Engineer: The target is the RNA polymerase sigma factor 70 region 4 type 2 domain-containing protein from Sphingomonadales.

Target sequence: MIARLLIRLRHRRALRLIEQALATMDELPRAVFERARFGNLNHAQIADELGITVTEVEQHFAAAMLHIVDHTDPVGGP

Starting minibinder: MPQAVFDDVRRQMKATANEILKLIEELKKADGVTAEELSKEIAALTEKLKNLLDEWVQALINENEALAAASQ

A model of the two together, with the target as the first chain:
Amino acid sequence: MIARLLIRLRHRRALRLIEQALATMDELPRAVFERARFGNLNHAQIADELGITVTEVEQHFAAAMLHIVDHTDPVGGP
Amino acid sequence: MPQAVFDDVRRQMKATANEILKLIEELKKADGVTAEELSKEIAALTEKLKNLLDEWVQALINENEALAAASQ
Repeated sequence: MIARLLIRLRHRRALRLIEQALATMDELPRAVFERARFGNLNHAQIADELGITVTEVEQHFAAAMLHIVDHTDPVGGP
Repeated sequence: MPQAVFDDVRRQMKATANEILKLIEELKKADGVTAEELSKEIAALTEKLKNLLDEWVQALINENEALAAASQ
């Protein structure tokens, strides 16, 4: 078994699931999620970059998470 | 990998996100000390949610590694 190839394939699958969810996400939740997950910015930095309040950042981050959970449920649970 | 672990992280992510949204609605109505306390709680839950996302991504990666190990 080629462990490094399998690791890359596993990371690609996880990334693809997240990218699929992001493709159907509203613009602001997506922008907040991307900066928090990939940009390693805190919420104040995100708020400053997007020109919104910290509370709005927190709201959009939570909305992004709900969207991701709904799009990564392979069984369609309750 | 046990589906129960994946489902548990998903449940926590959903519950935490819904609590954040609920508290934000309460924050809109609050003033003074109550607003400050809600803001602190929202920030703490948001940090928890970020950590849950990292855990969820890691669980996805670990599921594939567990399958590979079982195949040895």

Analyst: Every structure and binding effect here is computed rather than measured, and comes from predictions of the complex.

Engineer: With E63V, would the binder hold the target more firmly?

Analyst: Yes, it is predicted to hold more firmly. On the binder's second helix, E63 has no steady partner, whereas valine rests against target P74, a loop residue whose nonpolar ring probably suits it better than a charged side chain. Binder L60 also reaches P74, binder M13 meets target M65, and binder K14 forms a salt bridge with target D70. This mutant becomes the reference.

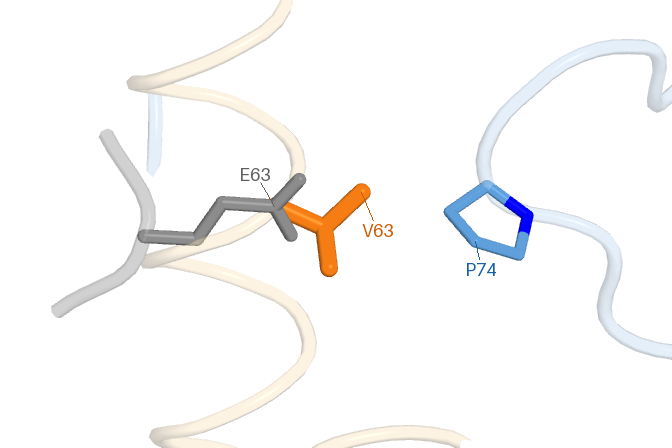
E63V beside target P74, with the old side chain gray, the new one orange and the target's residues blue. Only one of the repeated predictions is pictured each time, with dashes for its possible hydrogen bonds; the text counts only contacts that most of the models share.

Engineer: Is a mutant with L60I and A68E likely to gain or lose affinity?

Analyst: It is expected to lose affinity. On the second helix, isoleucine keeps the leucine's contacts with target A14 and L17 but gives up T72 and P74, and binder V63 loses P74 too. E68 forms a salt bridge with target R10, which alanine only grazed. Lost loop packing may outweigh that bridge, though the substitutions are not separated. Neither is kept.

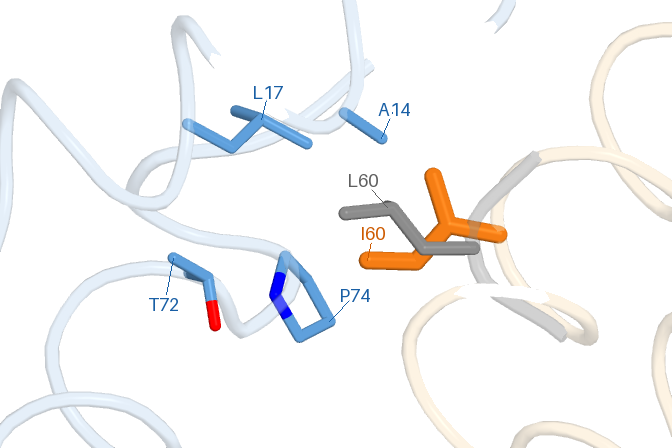
L60I with target A14, L17, T72 and P74.

Engineer: How does N64Y alter the way the binder recognises the target?

Analyst: Predicted recognition is about unchanged, so the reference stays. Binder N64, on the second helix, hydrogen-bonds to target R13. Tyrosine gives up that bond and spreads across target R10, R13, A14, L17 and P74, but the wider contact brings no clear benefit.

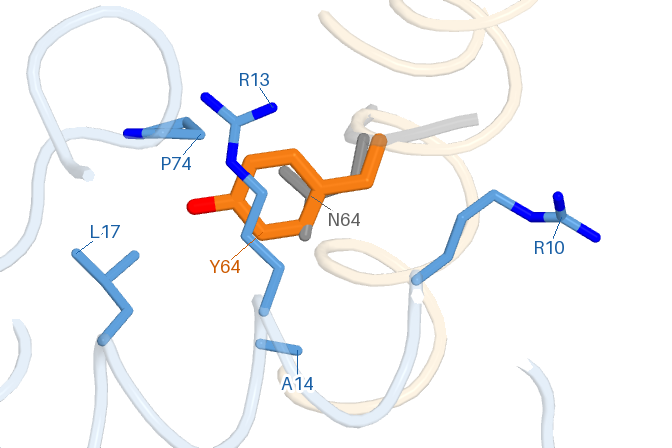
N64Y with target R10, R13, A14, L17 and P74.

Engineer: What is the net effect on binding of adding L53F to the reference?

Analyst: A net gain in predicted binding. In the middle of the second helix, leucine touches target F33 and M65. Phenylalanine keeps both and extends to R37 and I68, so the larger aromatic ring plausibly fills this mostly hydrophobic patch better. Binder W56 also picks up target V69, while binder T46 leaves target E58. L53F joins E63V in the reference.

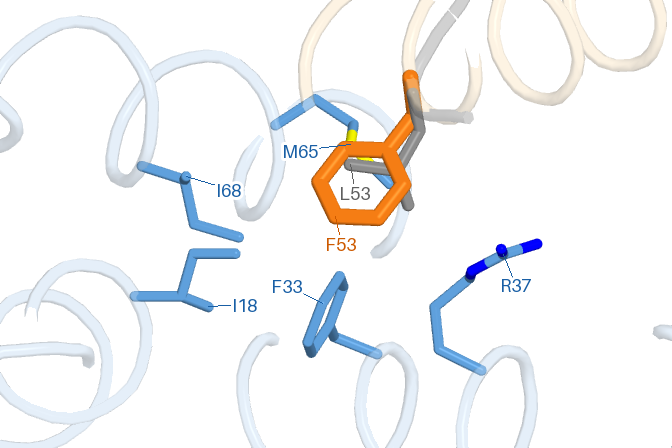
L53F with target I18, F33, R37, M65 and I68.

Engineer: Would R10G together with K50S give a firmer hold?

Analyst: Yes, the modelled hold is firmer. On the second helix, serine keeps the lysine's contact with target F61 and adds a hydrogen bond to target R37. Removing a positive charge near that arginine may help too. On the first helix, binder R10 lay against target V69, which glycine hardly reaches. Neither substitution can take the credit alone, and both enter the reference.

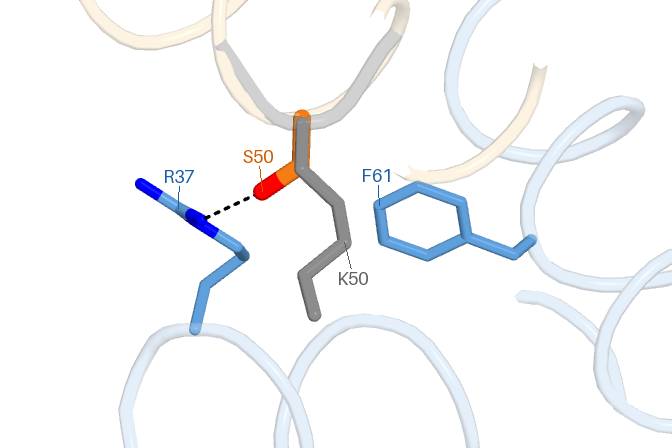
K50S with target R37 and F61.

Engineer: Should I expect I42H to gain or lose affinity?

Analyst: Expect it to lose affinity. Binder I42, early in the second helix, leans on target E58, and histidine adds a hydrogen bond to that contact. However, binder I24 loses target T55, binder L49 loses target A62, and the bond from binder S50 to target R37 disappears. Accommodating the ring may unsettle the surrounding fit. I42 stays.

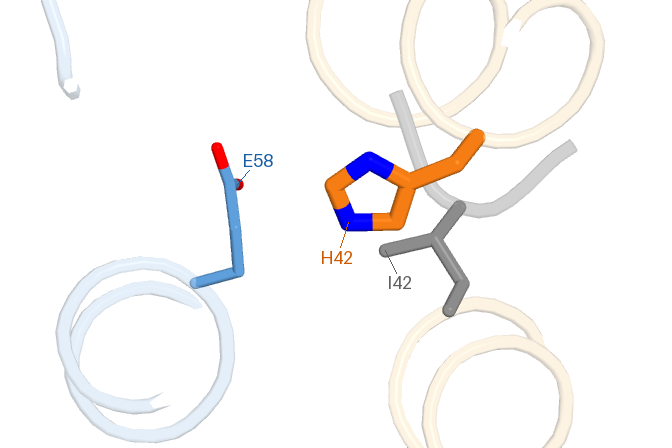
I42H with target E58.

Engineer: What does W56F do to recognition?

Analyst: It stays much the same in the predictions. From the second helix, either ring contacts target I18, I68, V69 and T72, and binder L60 gains target L17. A smaller aromatic seems sufficient for this hydrophobic surface, but the reference keeps W56.

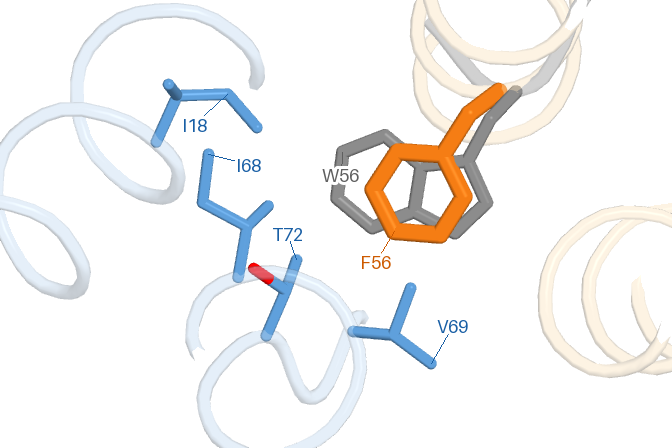
W56F with target I18, I68, V69 and T72.

Engineer: On balance, what does T46A do to binding?

Analyst: It has no net computed effect. Threonine on the second helix sits against target F61, while alanine only brushes F61 and H43. Binder L49 loses target A62, and binder S50 loses target F61. The contacts do not explain why these losses cost so little. The reference is unchanged.

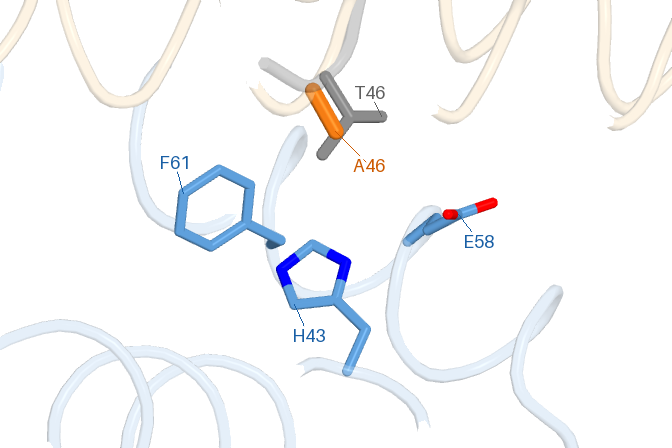
T46A with target H43, E58 and F61.

Engineer: Would the binder grip more firmly with A17L?

Analyst: No, it is predicted to grip far less firmly. Binder A17, on the first helix, faces target A62 and L66. Leucine touches the same residues, but binder N18, I20 and L49 lose target L66, A62 and F61, respectively. The likely reading is that the extra bulk wedges closely packed helices apart. A17 stays.

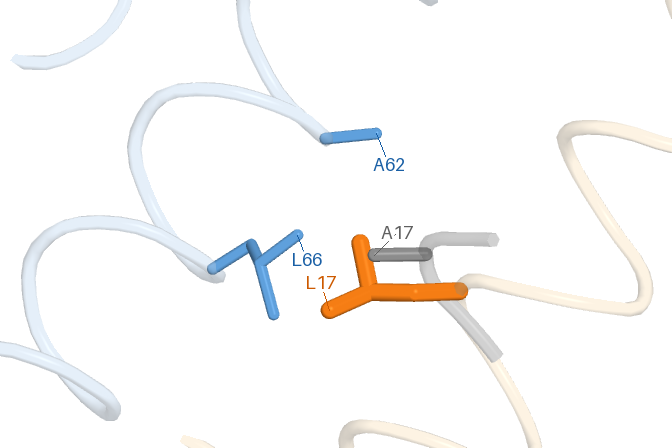
A17L with target A62 and L66.

Engineer: Is affinity likely to rise or fall with L27F and T46K?

Analyst: It is predicted to fall. Binder position 27, on the first helix, only skims target T55 with either residue. At 46, lysine trades target F61 for H43 and a salt bridge with E58. Meanwhile binder I24, I42 and L49 lose target T55, E58 and A62, respectively. The bridge apparently cannot offset the disturbed packing, although neither substitution can be blamed alone. Both are dropped.

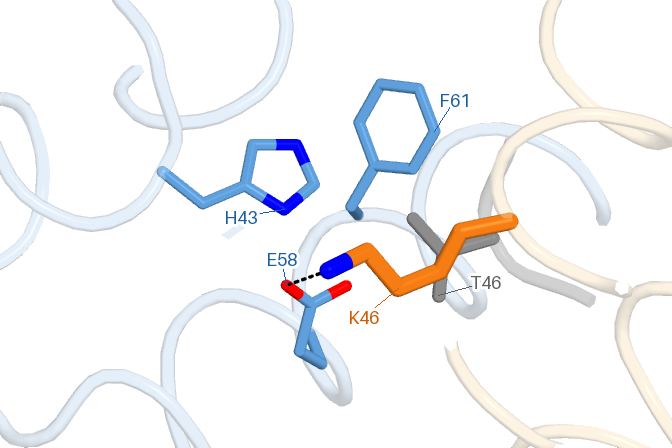
T46K with target H43, E58 and F61.

Engineer: How does recognition respond to N51D with N64V?

Analyst: Modelled recognition is essentially unchanged. Binder position 51, on the second helix, has no lasting target contact before or after. Valine at 64 still touches target R13 but cannot make the asparagine's hydrogen bond, which hints that the bond matters little. Neither is carried forward.

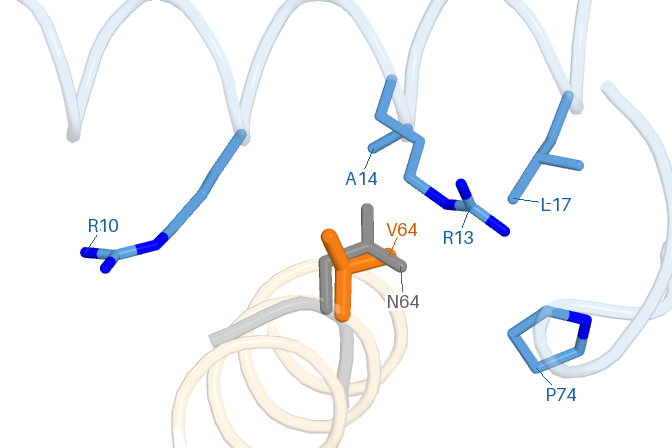
N64V with target R10, R13, A14, L17 and P74.

Engineer: What is the net result of putting I42Y into the reference?

Analyst: A large net loss in predicted binding. Tyrosine keeps the isoleucine's contact with target E58 and adds a hydrogen bond to target T55, so the contacts do not account for the drop. Since histidine also fares worse, this position may tolerate polar rings poorly. I42 is retained.

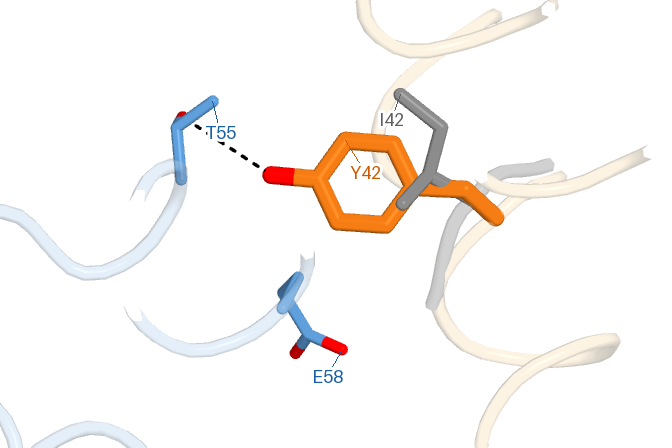
I42Y with target T55 and E58.

Engineer: Would Q3I plus N64Q tighten the hold?

Analyst: No, the computed hold is about as firm as before. Binder position 3, at the start of the first helix, stays at the fringe of target P74 and V75. Glutamine at 64 still touches target R13, but now meets A14 and hydrogen-bonds to its backbone instead, perhaps an even exchange. Binder L67 also gains target V75. The reference stands.

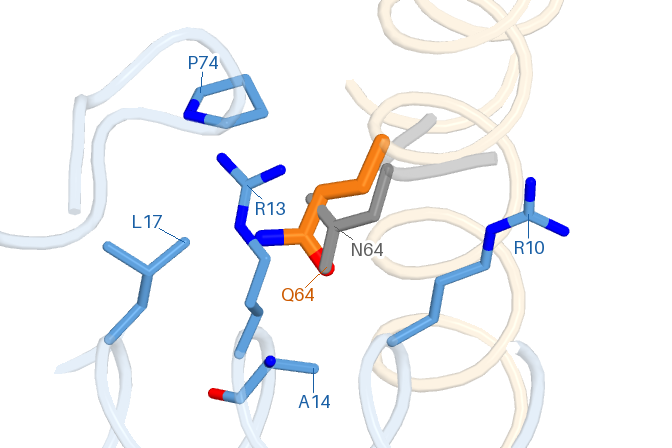
N64Q with target R10, R13, A14, L17 and P74.

Engineer: Is the mutant with V9I and W56Y likely to gain or lose affinity?

Analyst: Likely neither, as predicted affinity holds. Binder position 9, on the first helix, has no steady partner either way. Tyrosine at 56 keeps target V69 but loses I18, I68 and T72. Binder F53 reaches target I18 and binder L60 reaches target L17, so neighbours may compensate. Neither substitution is kept.

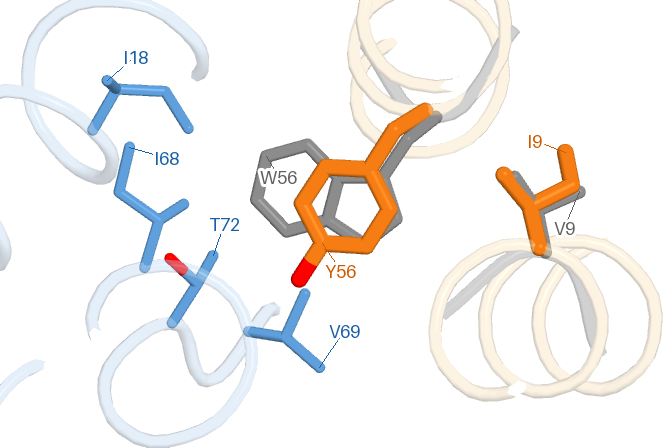
W56Y and V9I with target I18, I68, V69 and T72.

Engineer: How do L27P and L67F together change recognition?

Analyst: Predicted recognition worsens. Proline loses the leucine's faint contact with target T55. Near the end of the second helix, L67 grazes target R13, P74 and V75, while phenylalanine grazes only V75. Proline lacks the backbone hydrogen that helices use for bonding, so it may disturb the first helix, but this mutant does not isolate it. Both are set aside.

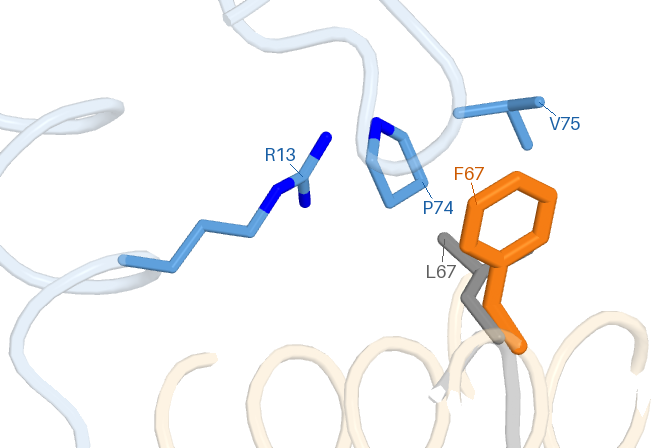
L67F with target R13, P74 and V75.

Engineer: What does N18R do to binding overall?

Analyst: No net effect is predicted. On the first helix, both asparagine and arginine lie against target L66, and the new charge finds no partner. The reference keeps N18.

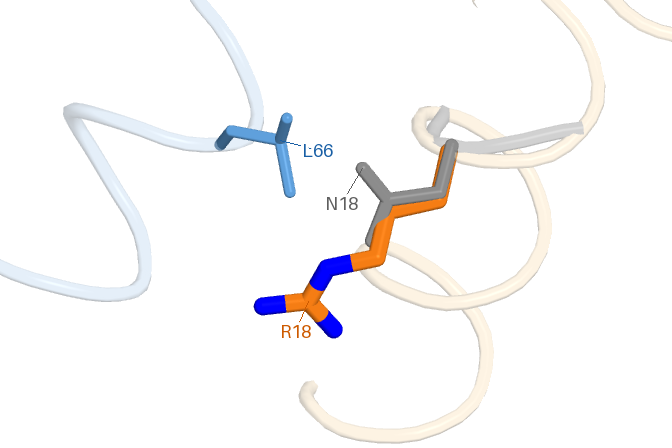
N18R with target L66.

Engineer: Would N64V by itself make the binder hold on more firmly?

Analyst: No, it is expected to hold about as firmly as before. Valine again keeps contact with target R13 without the hydrogen bond, and binder L67 settles against target P74 and V75. As with tyrosine and glutamine, the bond to R13 appears dispensable. N64 remains.

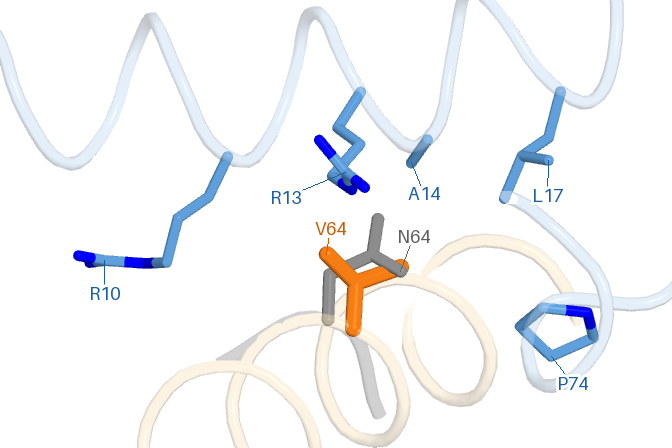
N64V with target R10, R13, A14, L17 and P74.

Engineer: Which way is affinity likely to move with A43E and I61S?

Analyst: Probably neither way, according to the predictions. Both lie on the second helix, where position 43 scarcely meets target E58 before or after. Serine replaces the isoleucine's packing against target H11 with a hydrogen bond, which histidine can also support. Binder F53 gains target I18, and binder E65 forms a salt bridge with target R10. These changes may balance out, and neither substitution is kept.

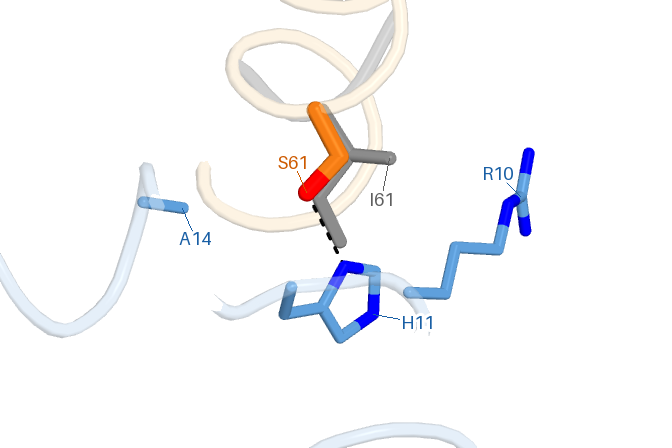
I61S with target R10, H11 and A14.

Engineer: Which design is best overall?

Analyst: The one carrying R10G, K50S, L53F and E63V. It is predicted to bind far better than the start, with a confidently modelled interface.

Its sequence: MPQAVFDDVGRQMKATANEILKLIEELKKADGVTAEELSKEIAALTEKLSNLFDEWVQALINVNEALAAASQ

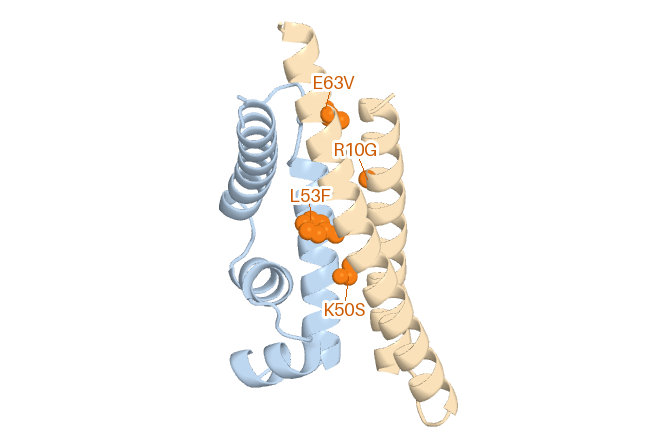
The whole final complex, with the target pale blue, the binder pale orange and side chains that differ from the start as orange spheres.

Engineer: So what does this target want from a binder?

Analyst: The predictions favor close hydrophobic packing from both helices. On the first, binder M13, A17, I20, L21 and I24 follow the target helix from T55 to V69, with a small residue preferred at 17. On the second, they favor isoleucine at 42 against target E58, phenylalanine at 53 against target F33 and M65, and valine at 63 against target P74. Binder L49 covers target F61, A62 and M65, while binder L60 spans target A14 and the loop at T72 and P74. Binder position 56 accepts each aromatic tried.

Around that core, binder K14 pairs with target D70, and binder S50 and D54 engage target R37, though serine's benefit is seen only alongside R10G. Binder positions 18 and 64 tolerate the substitutions tried, and 46 tolerates alanine.

The predictions disfavor bulk at binder position 17 and polar rings at 42, as well as the pairs L60I with A68E, L27F with T46K, and L27P with L67F. Where an added hydrogen bond or salt bridge comes at the expense of existing packing, they generally show no gain.